# Changing a minibinder against a Planctomycetota DUF2203 protein

The target is a DUF2203 domain-containing protein from Planctomycetota, and the sequence used may be just one domain of it.

Target sequence: MGSEKDASDSQSAEKQFTVDSANKTLPLVRAIVRDIVELYRDVSERKSRLEGLRKRRGKSSQSQDDPYREEVEQIQQDLDKDVAKLQGFVDELNDIGIELKDPAVGLVDFPTQMDGKTAFLCWQLGETEVQFWHTVEAGYANKEPLTTRPTDHAV

Starting binder, 68 residues: MEEIIRRLRKKLTKSELASAIIKLFGSDPEELGEEDLAYLYVVAERFPDYKDIIEEEIEKVEEELRRQ

The target site is largely helical. It includes nonpolar P27, L28, A31, I32, F89 and I96, polar S21, K24, T25, D35, E92, N94 and D95, and a loop carrying E14, K15 and F17. Every structure and outcome here comes from computation, with nothing measured.

The binder's second helix meets this site through K14, S15, L17, A18, I21, I22 and F25, while a loop supplies F47 and Y50. Each variant is built on the baseline, the best design so far, and compared with it.

## Variant 1: S15->G, I22->T, G26->Y

Predicted binding after these three changes is sharply reduced. In the baseline, binder S15 rests on target K15, I22 lies against target S21, K24 and T25, and G26 only grazes target K24. The variant yields no reliable pose, so its contacts are unknown and no single change can be blamed.

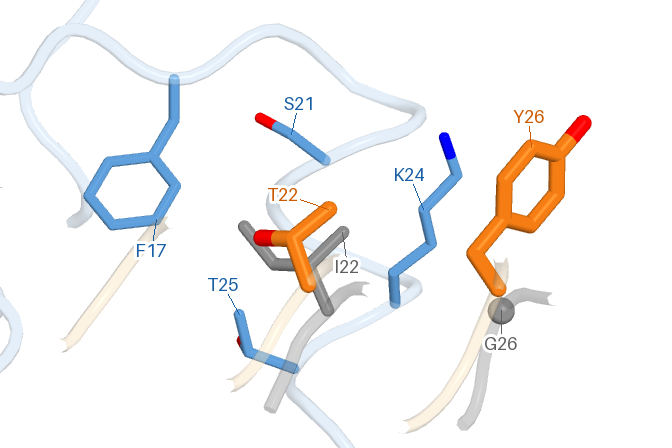
I22->T and G26->Y near target F17, S21, K24 and T25, with old side chains in gray, new ones in orange and target residues in blue. Here and below, any dashes link polar atoms that lie close in one sampled model; only those that persist from model to model count as bonds in the text.

## Variant 2: I22->L

If I22->L is made, the binder is expected to bind much worse. Leucine leaves target S21, K24 and T25 for F17, and its neighbors rearrange. Binder L17 loses target I96, I21 loses target T25, and F25 moves from target P27 to T25. Leucine matches isoleucine in size but branches farther from the backbone, which suggests that shape determines how this helix sits.

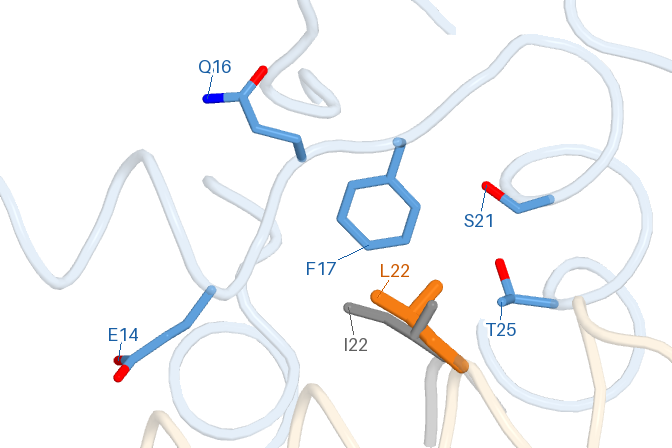
I22->L, with the old binder laid onto the new pose, beside target E14, Q16, F17, S21 and T25.

## Variant 3: F47->W, D49->E, Y50->Q

With these loop changes in place, the modelled binder falls far below the baseline. Binder F47 normally covers target L28, I32 and E92, and D49 brushes F89. Y50 spans target L28, A31, I32, D35 and F89 and hydrogen-bonds to D35. No dependable complex emerges. Enlarging one ring while removing the other plausibly spoils the fit to this mostly nonpolar patch.

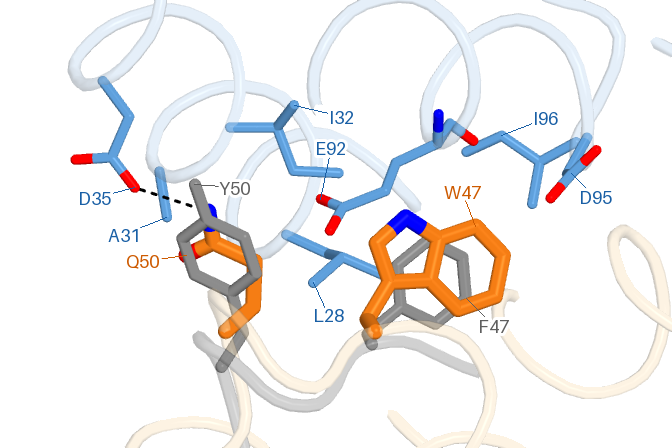
Y50->Q and F47->W with target L28, A31, I32, D35, E92, D95 and I96.

## Variant 4: F47->Y

My read on F47->Y is a probable large loss in predicted affinity. The binder gains just a hydroxyl, yet can no longer be placed with confidence. The ring's snug position against target L28, I32 and E92 may leave little room for anything extra, especially a polar group.

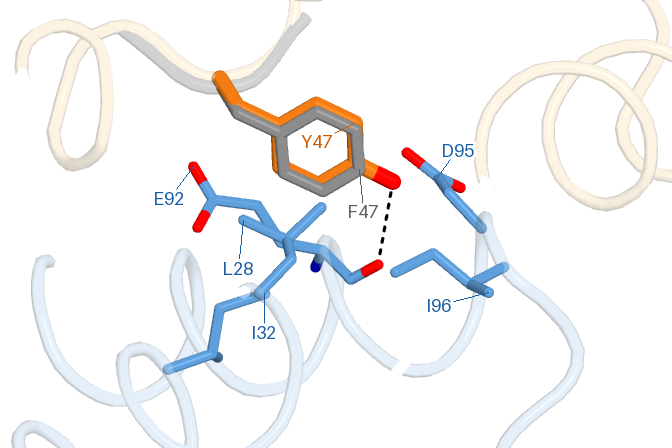
F47->Y with target L28, I32, E92, D95 and I96.

## Variant 5: R46->I, D49->S, Y50->D

Computed binding after this set drops steeply. Binder position 46 still only skims target E92, and S49 now rests on F89. D50 retains L28 but gives up the tyrosine's other contacts, and puts a negative charge near target D35 and E92. Lost packing and repulsion are likely causes, though the changes are not separated.

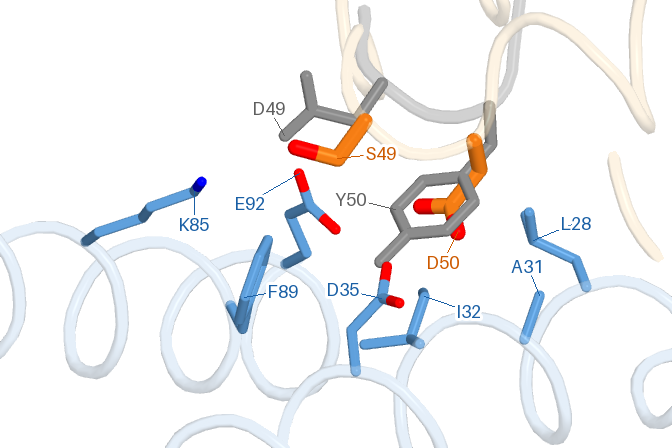
Y50->D and D49->S with target L28, A31, I32, D35, K85, F89 and E92.

## Variant 6: A18->M, F47->I, Y50->F

If these three changes are made, the binder is predicted to bind far more weakly. No trustworthy pose forms. Methionine adds bulk where binder A18 meets target I96, isoleucine removes the flat ring at 47, and phenylalanine cannot hydrogen-bond to target D35. Any of these could matter, and keeping the side chains hydrophobic is evidently not enough.

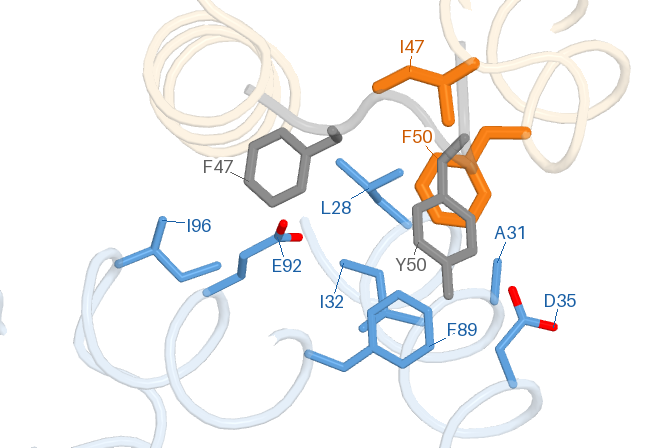
Y50->F and F47->I with target L28, A31, I32, D35, F89, E92 and I96.

## Variant 7: S15->A, F25->M, G26->A

With this trio in place, the binder badly underperforms the baseline in the prediction. The changes affect binder S15 on target K15, F25 on target P27 and G26 near target K24. Aromatic rings often stack well on proline, so losing F25 may hurt, but the pose is too uncertain to tell.

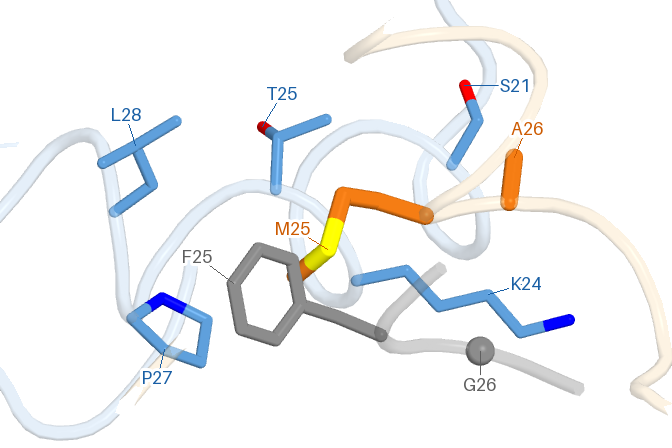
F25->M and G26->A with target S21, K24, T25, P27 and L28.

## Variant 8: G26->I

For G26->I, I read a large loss in computed affinity. The complex becomes uncertain, although binder G26 hardly touches target K24, so the contacts do not explain the result. Glycine may permit a backbone shape or a close approach that a side chain prevents.

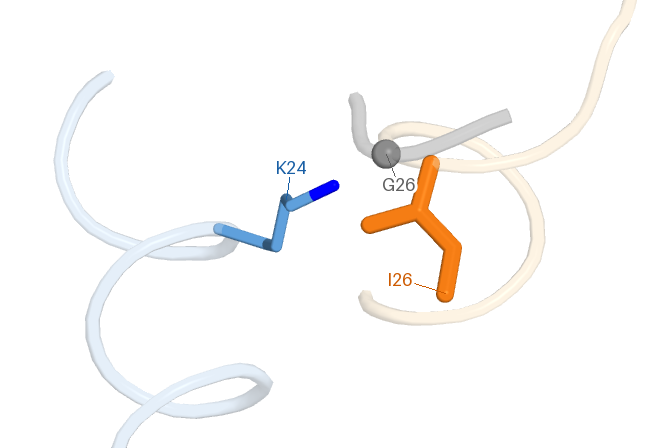
G26->I beside target K24.

## Variant 9: S15->G, R46->E, P48->K

Modelled binding after these changes is greatly weakened. Binder position 15 loses target K15, position 48 loses its faint touch on target E92, and binder K14 gains packing on target N94. E46 remains marginally in contact with E92, now with the same charge. Glycine may also loosen the helix and removing proline may loosen the loop, but their shares are unknown.

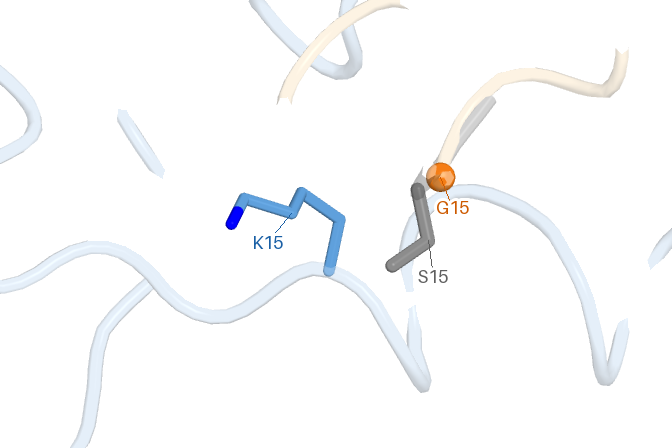
S15->G beside target K15.

## Variant 10: Y50->M

If Y50->M is made, the binder is expected to hold the target much less well. No convincing pose remains. Methionine is hydrophobic but flexible, and probably cannot replace either the ring's broad contact with target L28, A31, I32 and F89 or the hydroxyl's bond to D35.

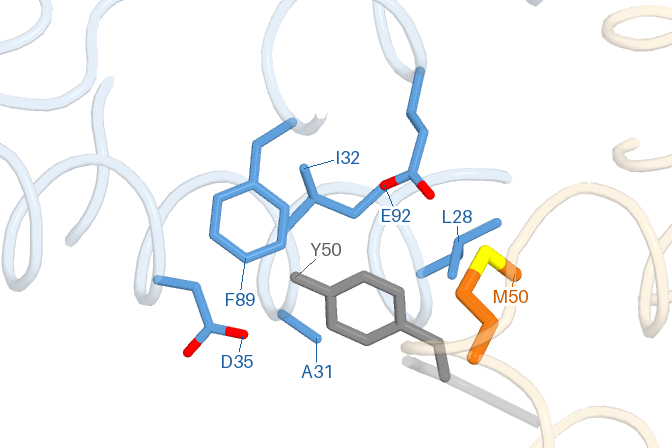
Y50->M, with the variant laid onto the earlier design's pose, among target L28, A31, I32, D35, F89 and E92.

## Variant 11: L17->Y

With L17->Y in place, the binder roughly matches the baseline in predicted binding. Leucine packs against target D95 and I96, whereas tyrosine only brushes D95. Meanwhile binder K14 gains contact with target N94, and binder R46 forms a salt bridge with D95. These gains may offset the loss. The baseline keeps L17.

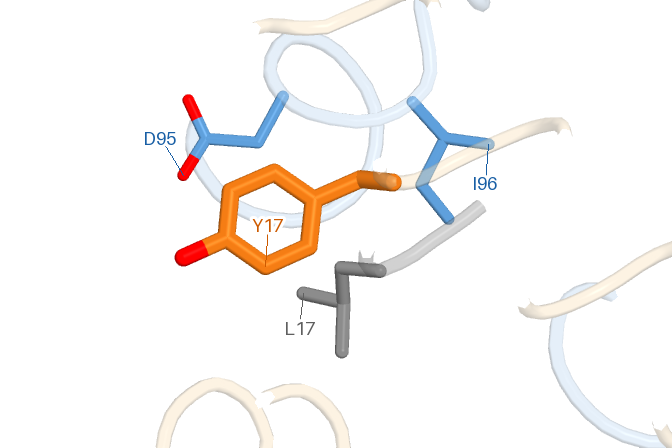
L17->Y with target D95 and I96.

## Variant 12: S15->K

My read on S15->K is a probable gain in predicted affinity. The serine's packing on target K15 gives way to a backbone-to-backbone hydrogen bond with target A13, and binder F25 picks up target L28. The new bond does not use the lysine's charge, so the benefit may come from better seating of the helix. This variant becomes the baseline.

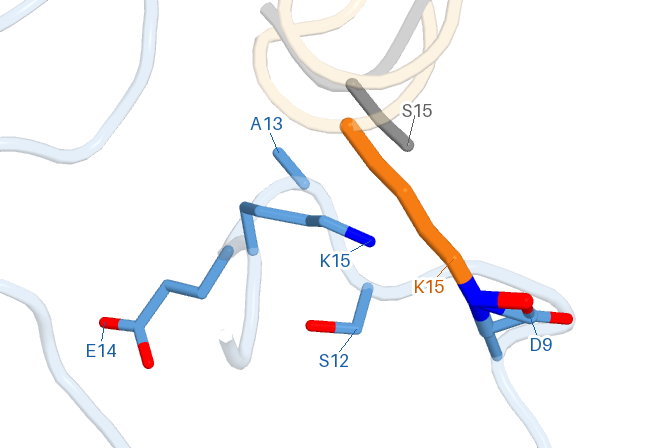
S15->K with target D9, S12, A13, E14 and K15.

## Variant 13: Y50->L

Predicted binding after Y50->L falls a long way. The binder has no well-defined position on the target. Like methionine, leucine offers neither a flat ring for the patch around target I32 and F89 nor a donor for D35, which supports a need for tyrosine here.

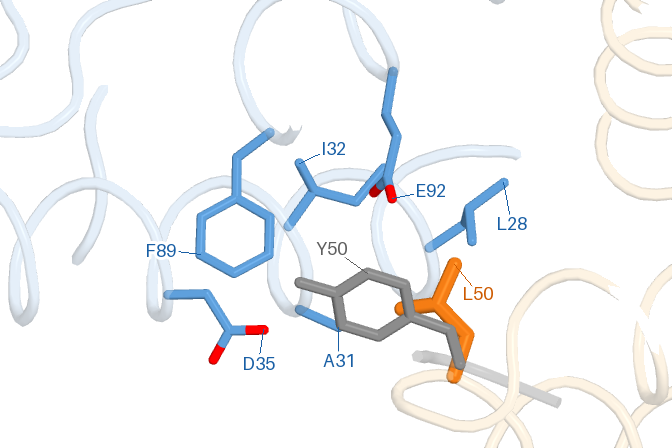
Y50->L with target L28, A31, I32, D35, F89 and E92.

## Variant 14: A18->G, G26->T, D49->S

If this combination is made, the modelled binder binds far worse. In the current baseline, binder A18 touches target K15 and I96, while G26 and D49 make only glancing contact with target K24 and F89, respectively. The variant has no reliable pose. Glycine at 18 removes a packing methyl and may weaken the helix, but position 26 is also a suspect.

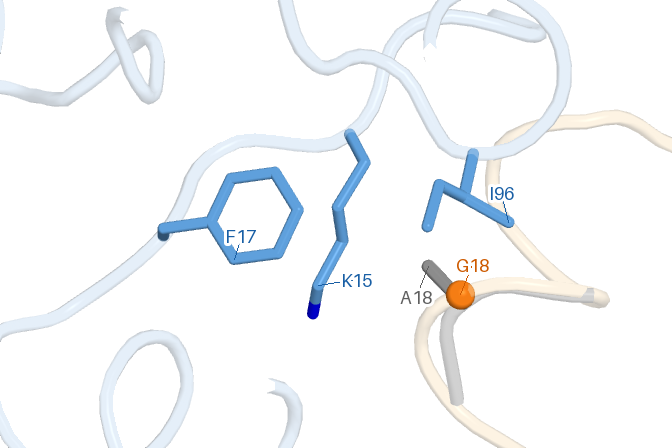
A18->G, with the variant laid onto the earlier design's pose, near target K15, F17 and I96.

## Variant 15: G26->T

With G26->T alone in place, the binder trails far behind the baseline in the prediction. Again the pose is uncertain, so this change could account for variant 14 by itself. Every replacement of binder G26 so far accompanies a large loss, pointing to a need for glycine that its faint contact with target K24 does not reveal.

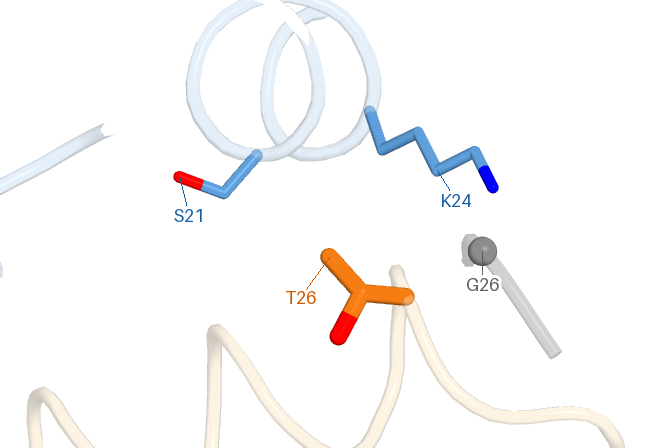
G26->T with target S21 and K24.

## Variant 16: K14->P

I read K14->P as a likely loss in computed affinity. Binder K14 hydrogen-bonds to the backbone of target N94 and lies against D95, while proline merely grazes D95 and I96. Proline has neither the reach nor the donor group that seem useful on this polar surface.

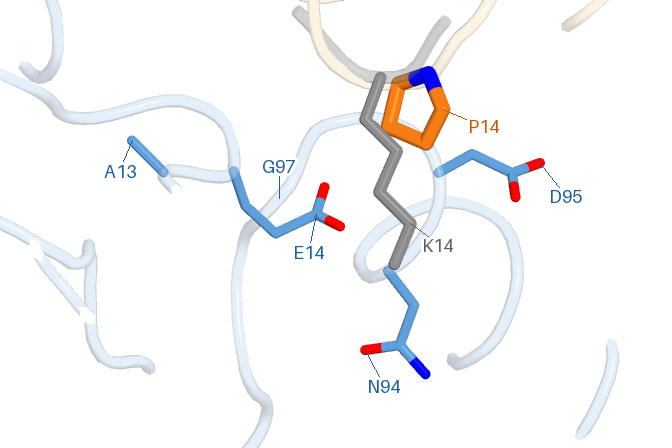
K14->P with target A13, E14, N94, D95 and G97.

## Variant 17: I21->V, I22->V, D49->S

Predicted binding after these three changes is improved. Binder V21 keeps target T25 and L28 but lets go of I96. V22 keeps target S21 and K24, S49 still just brushes F89, and binder K15 gains packing on target K15.

The smaller valines may let the helix settle while preserving isoleucine's branching near the backbone, and serine removes a negative charge from a loop facing acidic residues. None is isolated, so the credit is shared. All three enter the baseline.

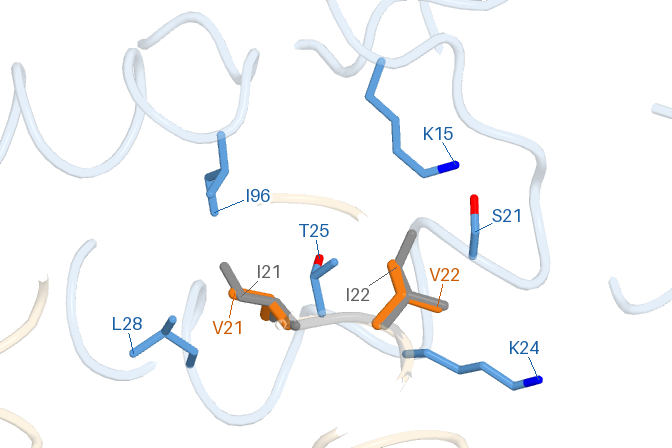
I21->V and I22->V with target K15, S21, K24, T25, L28 and I96.

## Variant 18: S49->W

If S49->W is made, the binder is expected to bind worse. Tryptophan packs against target F89, which serine scarcely reaches, so the contacts do not account for the decline. Its bulk may disturb the loop holding binder F47 and Y50. The baseline keeps S49.

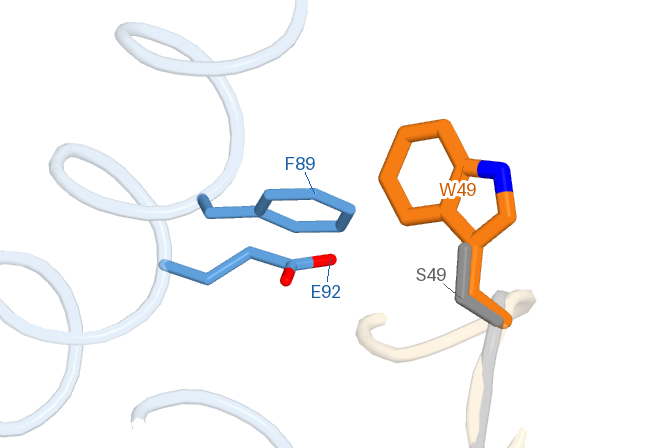
S49->W with target F89 and E92.

## The resulting design

The best design is variant 17, carrying S15->K, I21->V, I22->V and D49->S. It is predicted to bind far better than the starting binder, with a confidently modelled interface.

Final sequence: MEEIIRRLRKKLTKKELASAVVKLFGSDPEELGEEDLAYLYVVAERFPSYKDIIEEEIEKVEEELRRQ

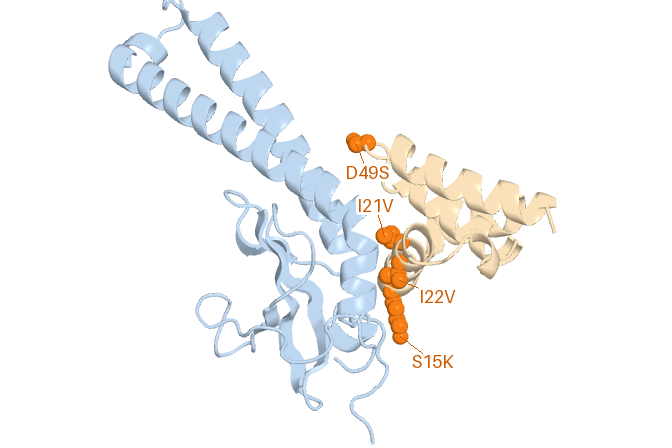
The whole final complex, with the target in pale blue, the binder in pale orange and side chains that differ from the start as orange spheres.

## What this target wants

In the binder's loop, the predictions favor two specific aromatic residues. F47 covers target L28, I32, E92 and I96. Y50 covers L28, A31, I32 and F89 and hydrogen-bonds to D35. Avoid tyrosine at 47 and aliphatic replacements at 50, and be wary of negative charge near target D35 and E92. Position 49 fares better as serine than as tryptophan.

Along the binder's second helix, the predictions favor compact nonpolar side chains: A18 on target K15 and I96, V21 on T25 and L28, and V22 on S21 and K24. Binder F25 adds a ring against target P27 and L28. L17 rests on target D95 and I96, though tyrosine does about as well. Avoid leucine at 22, and keep glycine at 26 despite its minimal contact.

At the start of that helix, lysines are favored. In the final model, binder K14 forms a salt bridge with target E14 and packs on D95, while binder K15 lies against target K15. Avoid proline at 14, where a long side chain able to donate hydrogen bonds appears to suit the target better.